The target is an outer membrane protein, an OmpA-like transmembrane domain-containing protein from unclassified Aquabacterium. Domains of this family fold as β-barrels in the bacterial outer membrane. The site spans strands and the loops joining them, and it poses a mixed chemical problem. Greasy side chains (I33, A36, V41, L82, L86, F124) lie among acidic ones (D35, E85, E120, D162, D166) and small polar ones (N38, S40, S167). A binder must cover the greasy parts without stranding polar groups, and find partners for the charges where it can.

Target sequence: MFKKMMLAAVMATAASGAMAQLYMGAGLGYAKIADACNGSVGSCEDSSLGLKLYGGFHLNASVSAELGYLDFGQATNDAGPLHAELDASAVVINAAFRAPVGRDLTGVARIGLASVTMDEKYNFAPNSSKSTSQLYLGLGLEYALQKNLKATFSYDLTHGEDASGDSGNLHLFSAGLQYAF

The binder is a nanobody, a single antibody domain that makes most of its contacts through three loops, CDR1 to CDR3. Its residues are numbered straight along the chain, not by an antibody scheme.

Starting binder sequence: QVQLVESGGGLVQAGDSLRLSCAASGRTYNLKFSGWFRQALGKEREFVAVIYWSDGTTYYTDSVKGRFTISRDNAKNTVYLQMNSLKPEDTAVYYCARYNMFTRDSDGGEGRFAYWGQGTQVTVSS

Co-folded model of the target and the binder:
């Protein structure tokens, strides 16, 4: 009885504090799978639309913990009837460090770990998929629009390894919004 | 650093068979695919057949399905094209290639999509 009441009180208090310290954000932008198209024999494209979704919890005025999803889009190559796609995405856990860099403008540095998934898709061979643990780095700017709303610009960097053992950097440049609860 | 040498071309009659070979030398372990392409006089190079080195999966252009067979010999680092029931329309220079659809090599982007042989002439008389 008492332990259940204490746990409920702790969870209610944490939930209330968590809401005051919670924020979420989303962005859209330009994604690039580096070195995917060097020396192409076909029509190869290594950039596409990318997506960033994340939630964060303020630990103090300068430091947050974040959980996010990054869609680095795809690279494509068409060589006659042969079609290939290389897709990249990541689930990220990171710390975010914030410092003022101007009026209404905050700089953000991010560091953490990503579970990066690389999918290879072919119309002429079996598909493959591989997930690896990788370092994640990010830089961003946050501009205050309203009390609970910021415009964001972000650069997110990680690394991906495909099932064939090839690897390279993943880049996402995005703009979006962040909402504090 | 990869060199490919085709052999086995020649002049044959319609309905005959030929076997092309493509021997590779050099560092090929990161190249997933071997294939054959052909270029008829006055036309662009076109895909013929591909084999995935990992599991032997094959794919053919429609005009050669059921007549051509691509195969590999891992020990000799060699790919073959068995061409049966040849037609005058099959007349072309045949090129082998060893390639990836994407280069993800981290050695400064010096990886290559493809290495090509110099070609072997196949002529099918009617």
């Amino acid at each position: 009885m008492f332990k259940k009441m204490m746990l409920a009180a702790v969870m209610a208090t944490a939930a209330s504090g968590a809401m005051a310290q919670l924020y979420m954000g989303a962005g859209l932008g330009y994604a690039k799978i580096a070195d995917a198209c060097n020396g192409s024999v076909g029509s190869c494209e290594d950039s596409s639309l990318g997506l960033k979704l994340y939630g964060g919890f303020h630990l103090n005025a300068s430091v947050s913990a974040e959980l996010g999803y990054l869609d680095f889009g795809q690279a494509t190559n068409d060589a006659g009837p042969l079609h290939a796609e290389l897709d990249a995405s990541a689930v990220v856990i990171n710390a975010a460090f914030r410092a003022p860099v101007g009026r209404d403008l905050t700089g953000v540095a991010r560091i953490g770990l990503a579970s990066v998934t690389m999918d290879e898709k072919y119309n002429f061979a079996p598909n493959s998929s591989k997930s690896t643990s990788q370092l994640y780095l990010g830089l961003g700017l946050e501009y205050a629009l309203q009390k609970n709303l910021k415009a964001t610009f972000s650069y997110d960097l990680t690394h991906g390894e495909d099932a064939s053992g090839d690897s390279g950097n993943l880049h996402l440049f995005s703009a979006g919004l962040q909402y504090a609860f | 650093q990869v060199q490919l040498v085709e052999s086995g071309g020649g002049l044959v009659q319609a309905g005959d068979s030929l076997r092309l070979s493509c021997a590779a030398s050099g560092r090929t372990y990161n190249l997933k695919f071997s294939g054959w392409f052909r270029q008829a006089l006055g036309k662009e190079r076109e895909f013929v057949a591909v084999i995935y080195w990992s599991d032997g999966t094959t794919y053919y252009t429609d005009s050669v399905k059921g007549r051509f067979t691509i195969s590999r010999d891992n020990a000799k680092n060699t790919v073959y094209l068995q061409m049966n029931s040849l037609k005058p329309e099959d007349t072309a220079v045949y090129y082998c290639a060893r390639y990836n659809m994407f280069t993800r090599d981290s050695d400064g982007g010096e990886g290559r999509f493809a290495y090509w042989g110099q070609g072997t002439q196949v002529t099918v008389s009617s």

Everything here, structures and binding effects alike, comes from computation; nothing was measured at the bench.

In the starting model, the binder's CDR3 does most of the work. F102 sits among target residues A36, C44, A75, T76, N77, A84, E85 and L86, while R104 lies across I33, A36, L86, S167 and G168. From CDR1, F33 covers Y122, F124 and A125, and K32 forms a salt bridge with E120. CDR2 adds V50 and Y59 against F124. This design is the first reference. Each variant below is compared with the current reference, which changes only when a variant is predicted to do better.

The first variant carries F102R, in the middle of CDR3. Note: F102R is expected to weaken the complex with the target. F102 is the aromatic side chain surrounded by C44, A75, A84 and L86. With arginine there, the model settles on no trustworthy placement, so the new contacts can't be read. A likely reason is that a charged side chain is costly to bury in a mostly nonpolar setting. The reference stays as it was.

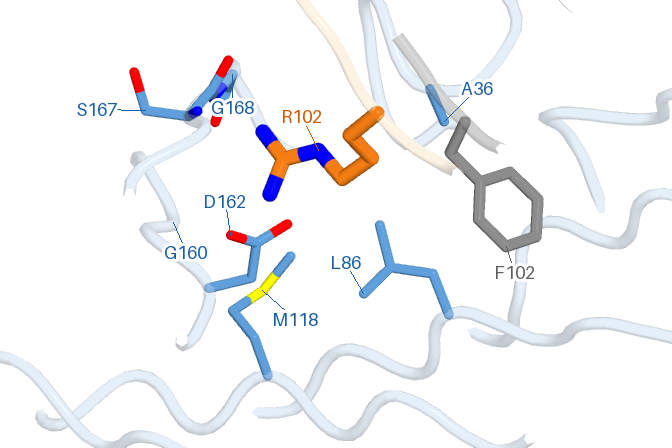
F102R, with the old side chain in gray, the new one in orange and target residues including A36, L86 and D162 in blue. The close-ups each come from a single predicted structure, whose polar contacts are dashed; the text goes by what most predictions agree on, which may be fewer bonds.

The next variant is F33N, in CDR1. I'd call F33N a heavy loser for binding the target, as far as the prediction goes. F33 rests on Y122, F124 and A125, two aromatic rings and a methyl group. Asparagine is smaller and polar, so it probably offers those rings little, and again no reliable pose emerges to show what it does instead. The reference is unchanged.

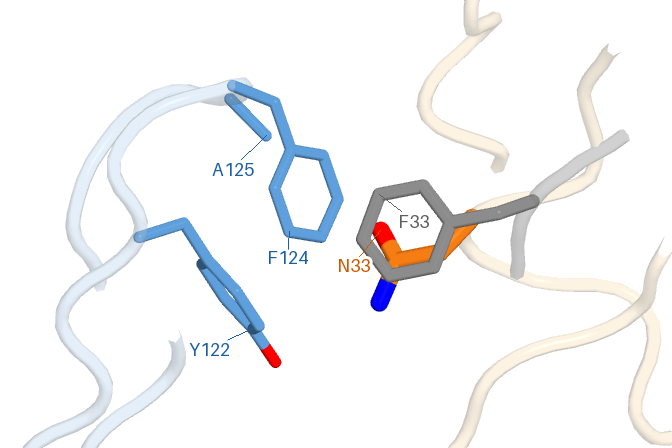
F33N beside target residues Y122, F124 and A125.

Two changes come together in the next variant: V50Y in CDR2 and G111S in CDR3. The V50Y, G111S variant looks, by prediction, like a worse binder than the reference. V50 packs against F124, whereas G111 has no steady contact with the target. The variant has no dependable pose, so the contacts don't explain the result, and nothing here separates one change from the other. Neither is carried forward.

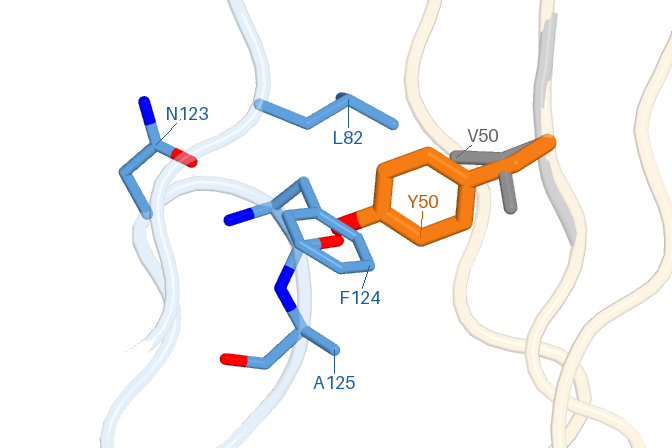
V50Y, laid onto the earlier design's pose, near target residues L82, N123, F124 and A125.

Position 33 returns with F33L. After F33L, the predicted affinity for the target is lower. Leucine is still greasy, but it keeps only the contact with F124 and gives up Y122 and A125. Other contacts go too: K32 loses its salt bridge with E120, Y52 leaves P126, and the backbone of M101 no longer hydrogen-bonds to N77. Leucine has no flat ring to lay against the target's aromatics, which may be why being greasy isn't enough. F33 stays in the reference.

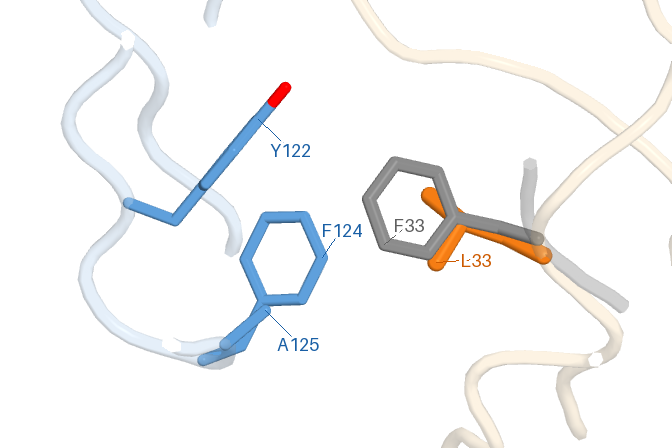
F33L beside target residues Y122, F124 and A125.

The same position is then given a longer, flexible side chain, F33M. With F33M in place, the binder is predicted to underperform the reference. Methionine is nonpolar and fairly large, yet the model finds no pose to trust, so its contacts remain unknown. Taken with leucine and asparagine, the result suggests that this spot wants an aromatic ring, not just any bulky or greasy group. The reference still has F33.

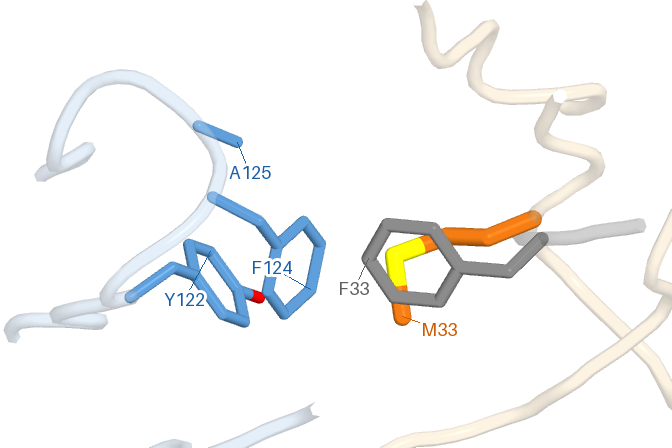
F33M beside target residues Y122, F124 and A125.

The next change is Y99F, near the start of CDR3. There is reason to expect, from the prediction, that Y99F makes binding to the target much stronger. The change removes a single hydroxyl group. Y99 only grazes L82, while F99 packs against V41. Phenylalanine may suit this greasy neighbor better because it has no hydroxyl to satisfy, although one new contact hardly accounts for so large a gain. Y99F is carried forward, and the design containing it becomes the reference.

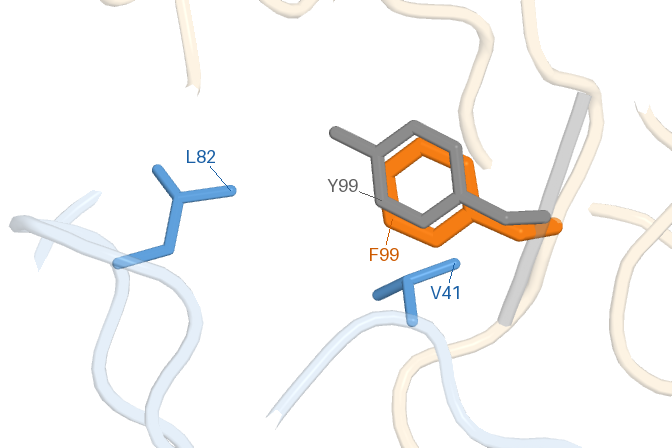
Y99F near target residues V41 and L82.

On that background comes A114P, late in CDR3. Note: A114P is expected to strengthen the complex with the target. A114 has only light contact with G39 and V41. P114 packs firmly on G39, S40 and V41, and the backbone of R104 gains a hydrogen bond with the backbone of D35. Proline's larger nonpolar surface plausibly covers this stretch of loop better than alanine's single methyl. The new reference carries both Y99F and A114P.

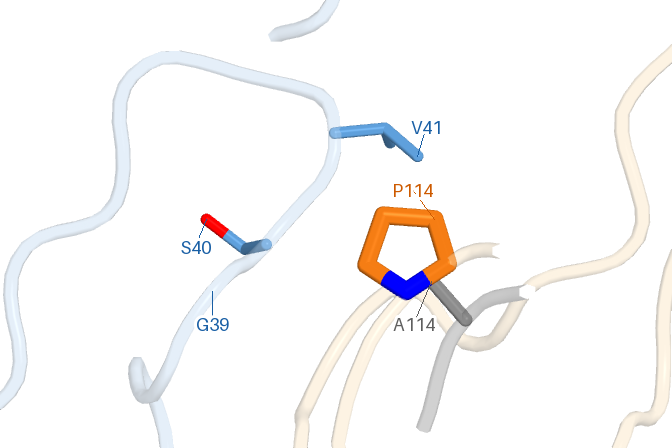
A114P beside target residues G39, S40 and V41.

The next variant pairs R104L with F113Y, both in CDR3. I'd call this pair a winner for binding the target, on the model's evidence. R104 touches A36, L86, D166 and S167, and its side chain hydrogen-bonds to the backbone of G160. L104 loses that bond and the backbone link to D35, but keeps the four packing contacts and adds D162. Y113 packs on N38, which F113 only brushed. Nearby, the side chain of T103 gains a hydrogen bond to the backbone of D35, while K32 gives up its packing on S164 and F102 its packing on A36. Leucine may simply suit the greasy pair A36 and L86, but the two changes arrive together and the credit can't be divided. Both join the reference.

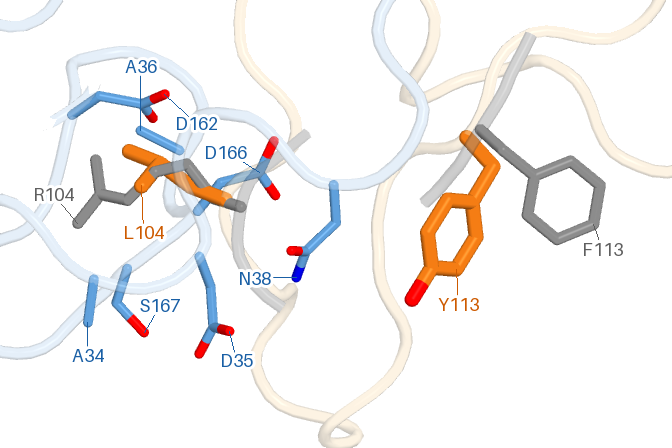
R104L and F113Y among target residues including A36, N38, D162 and D166.

Next is R112K, a swap of one positive charge for another in CDR3. The R112K variant looks, by prediction, like neither a better nor a worse binder than the reference. R112 packs on D166 and forms a salt bridge with it; K112 makes no steady contact with the target at all. Losing a salt bridge at no predicted cost suggests that this one, probably exposed to water, contributes little. R112 remains.

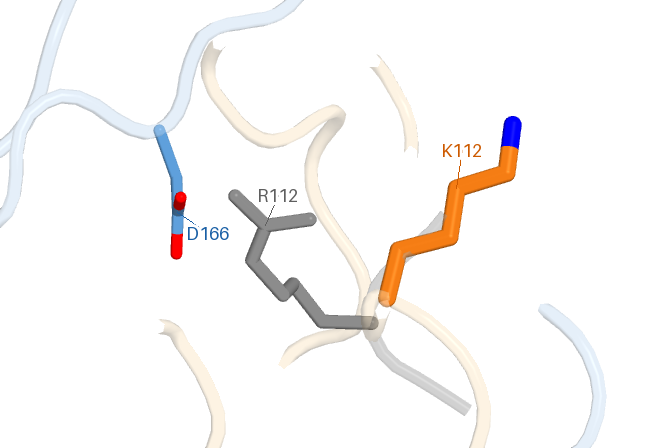
R112K near target residue D166.

The variant T103S trims one methyl group from CDR3. After T103S, the predicted affinity for the target is about the same. S103 keeps the side-chain hydrogen bonds to the backbones of D35, A36 and N38, the backbone pairing with A36 and the packing on N38. Only the packing on S40 goes. The hydroxyl, which both residues share, presumably matters more here than the methyl. T103 stays.

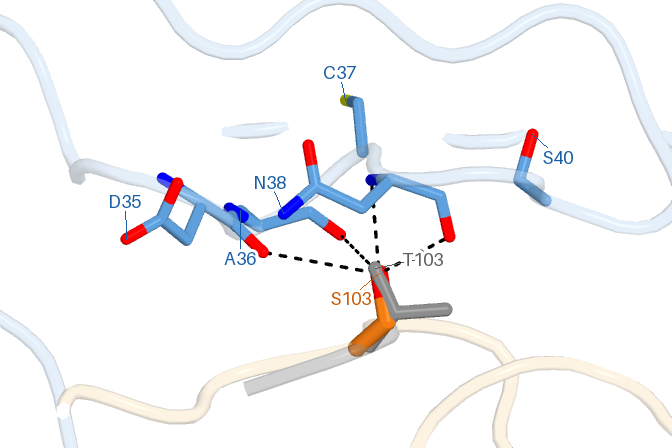
T103S among target residues D35, A36, C37, N38 and S40.

F33L now reappears on the improved background, joined by D55T in CDR2. With F33L and D55T in place, the binder is predicted to underperform the reference. L33 again holds only F124, losing Y122 and A125, while residue 55 grazes P126 before and after its change. F33L was also unfavorable alone on the starting design, so the loss of the ring is a reasonable suspect, though D55T isn't tested separately. Neither change is kept.

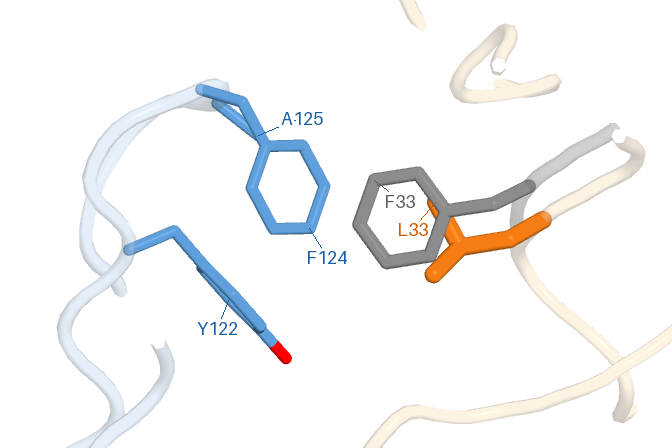
F33L, from the variant that also carries D55T, beside target residues Y122, F124 and A125.

The next variant removes two negative charges from CDR3, with D105S and D107G. There is reason to expect, from the prediction, that this pair makes binding to the target neither stronger nor weaker. Residue 105 pairs with S167 through its backbone, and that link survives the change to serine. D107 has only slight contact with G165 and S167, and G107 has none that lasts. A bond made by the backbone needn't depend on the side chain, which fits the flat result. The reference keeps both aspartates.

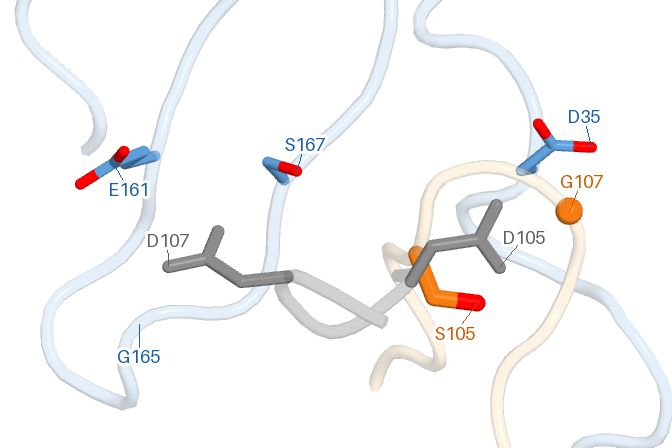
D105S and D107G near target residues D35, E161, G165 and S167.

D105S is then taken alone. Note: D105S is expected to leave the complex with the target essentially unchanged. The backbone pairing with S167 persists once more. Y113 loses its packing on N38, apparently without a predicted penalty. As in the double variant, the side chain at 105 seems to matter little, and D105 stays in the reference.

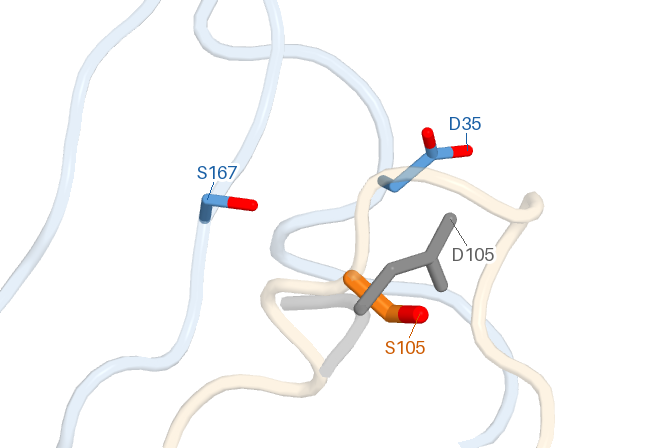
D105S near target residues D35 and S167.

Position 102 comes back with F102M. I'd call F102M a loser for binding the target, again as a prediction. M102 still reaches A75, T76, N77, A84 and L86 and gains A36, but it leaves C44 and E85. Its neighbors shift as well: M101 trades Y122 for A79, L104 reaches M118, and T103 swaps its bond to the D35 backbone for one to D166 and loses its backbone pairing with A36. Methionine is greasy but not aromatic, and may fill this site less well than a rigid ring. F102 is retained.

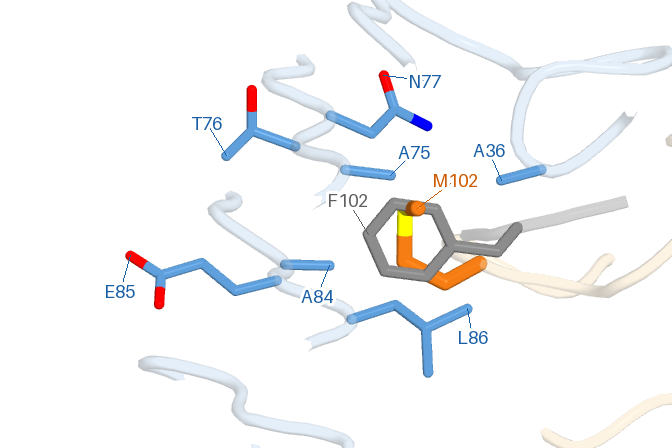
F102M among target residues including A36, A75, A84, E85 and L86.

The variant S106R places a long positive side chain in CDR3, close to an acidic residue. The S106R variant looks, by prediction, like neither a better nor a worse binder than the reference. S106 lightly touches D166; R106 lightly touches S164, G165, D166 and S167. No salt bridge appears, so the arginine may be too loosely held to help. S106 stays.

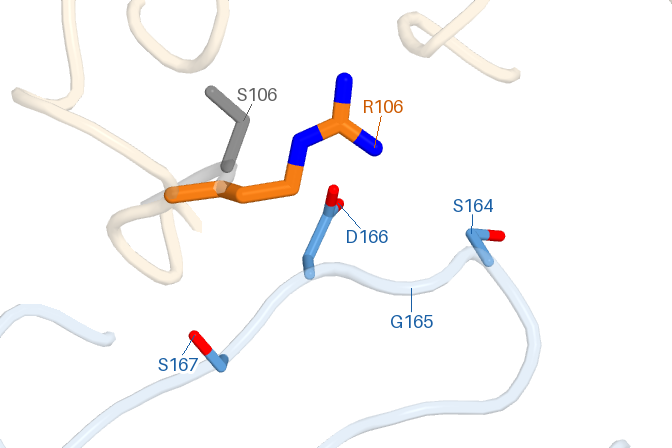
S106R near target residues S164, G165, D166 and S167.

F102Y keeps the ring at position 102 and adds a hydroxyl. After F102Y, the predicted affinity for the target is lower. Y102 retains L86 and picks up A36 and Y122, but loses C44, A75, T76, N77, A84 and E85. The added polar group probably sits poorly among the nonpolar side chains that F102 occupies. F102 remains in place.

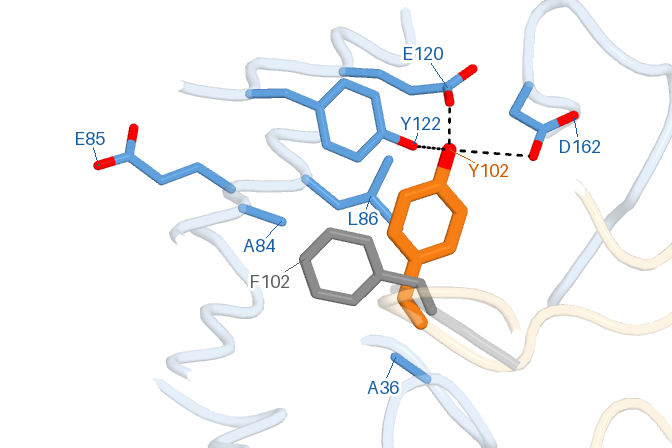
F102Y among target residues including A36, A84, L86, E120 and Y122.

The next variant combines Y59D in CDR2 with L104A in CDR3. With Y59D and L104A in place, the binder is predicted to underperform the reference. D59 keeps F124 but loses P81 and L82. A104 keeps D166 and gains a backbone pairing with D35, but drops A36, L86, D162 and S167. Both new side chains offer less greasy surface, a plausible cause, but their shares can't be separated. Y59 and L104 stay.

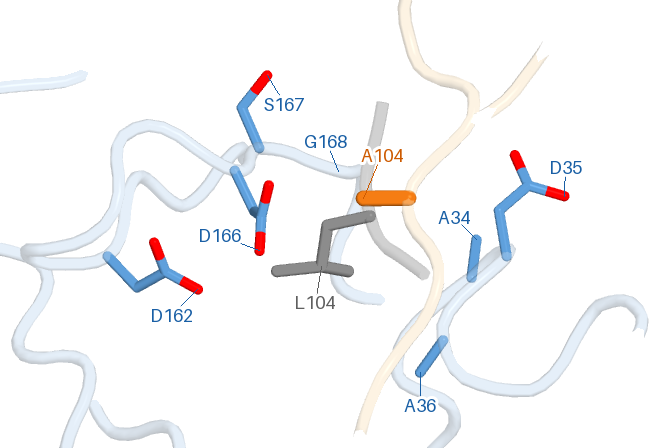
L104A, from the variant that also carries Y59D, among target residues including A36, D162, D166 and S167.

Y59R tests position 59 by itself. There is reason to expect, from the prediction, that Y59R makes binding to the target neither stronger nor weaker. R59 holds on to L82 and F124, loses P81, and its side chain gains a hydrogen bond to the backbone of N123. Elsewhere, F37 gains V41 and M101 loses L82. Arginine's long chain can cover some greasy surface while its charged end finds a polar partner, which may balance the loss of the ring. The reference keeps Y59.

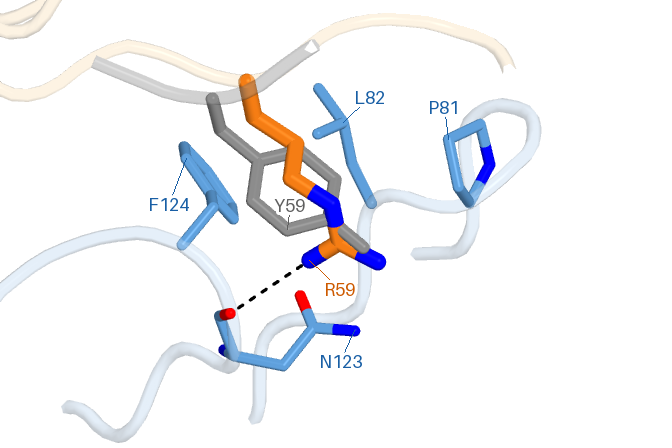
Y59R near target residues P81, L82, N123 and F124.

The best design overall is therefore the reference carrying Y99F, A114P, R104L and F113Y, predicted to bind far better than the starting design.

Final binder sequence: QVQLVESGGGLVQAGDSLRLSCAASGRTYNLKFSGWFRQALGKEREFVAVIYWSDGTTYYTDSVKGRFTISRDNAKNTVYLQMNSLKPEDTAVYYCARFNMFTLDSDGGEGRYPYWGQGTQVTVSS

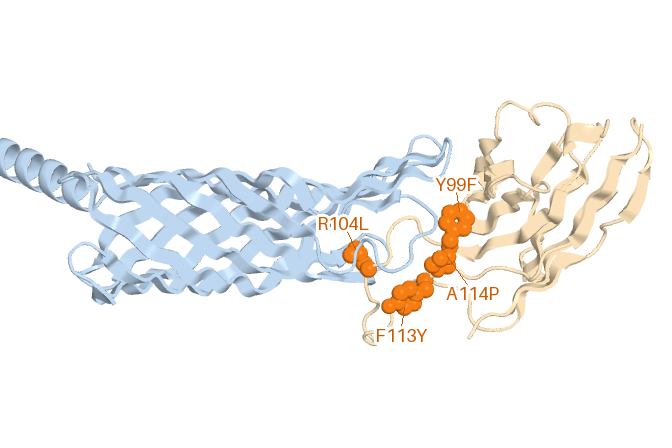
The whole final complex, with the target in pale blue, the binder in pale orange and the side chains that differ from the start as orange spheres.

What, then, does this target want from a binder? The predictions favor an aromatic anchor at binder position 33, against Y122, F124 and A125: leucine, methionine and asparagine all look worse there. At 102 they favor phenylalanine specifically. Arginine, methionine and tyrosine all lose ground, so charge, flexibility and an added hydroxyl are each best avoided in that setting.

Around V41, they favor nonpolar surface, with phenylalanine at 99 and proline at 114. At 104, leucine against A36 and L86 is a good working choice, but its gain came together with tyrosine at 113, and alanine's poor showing came together with Y59D. Position 59 accepts tyrosine or arginine; aspartate is suspect there but unproven.

At 103, a small side chain with a hydroxyl, threonine or serine, serves the loop backbone at D35, A36 and N38. Position 105 contributes through its backbone, so its side chain is freer to vary. The tested changes at 106 and 112 suggest that chasing D166 with positive charge earns little. K32, facing E120, and M101, linked to N77, also belong to the modelled interface, but neither was varied, so their importance remains open. So does the best choice at 50, where tyrosine was tried only alongside G111S.

The broader lesson is to match the character of each patch before counting contacts: several variants lose a contact at no predicted cost, while a single hydroxyl, removed at 99 or added at 102, goes with a clear shift.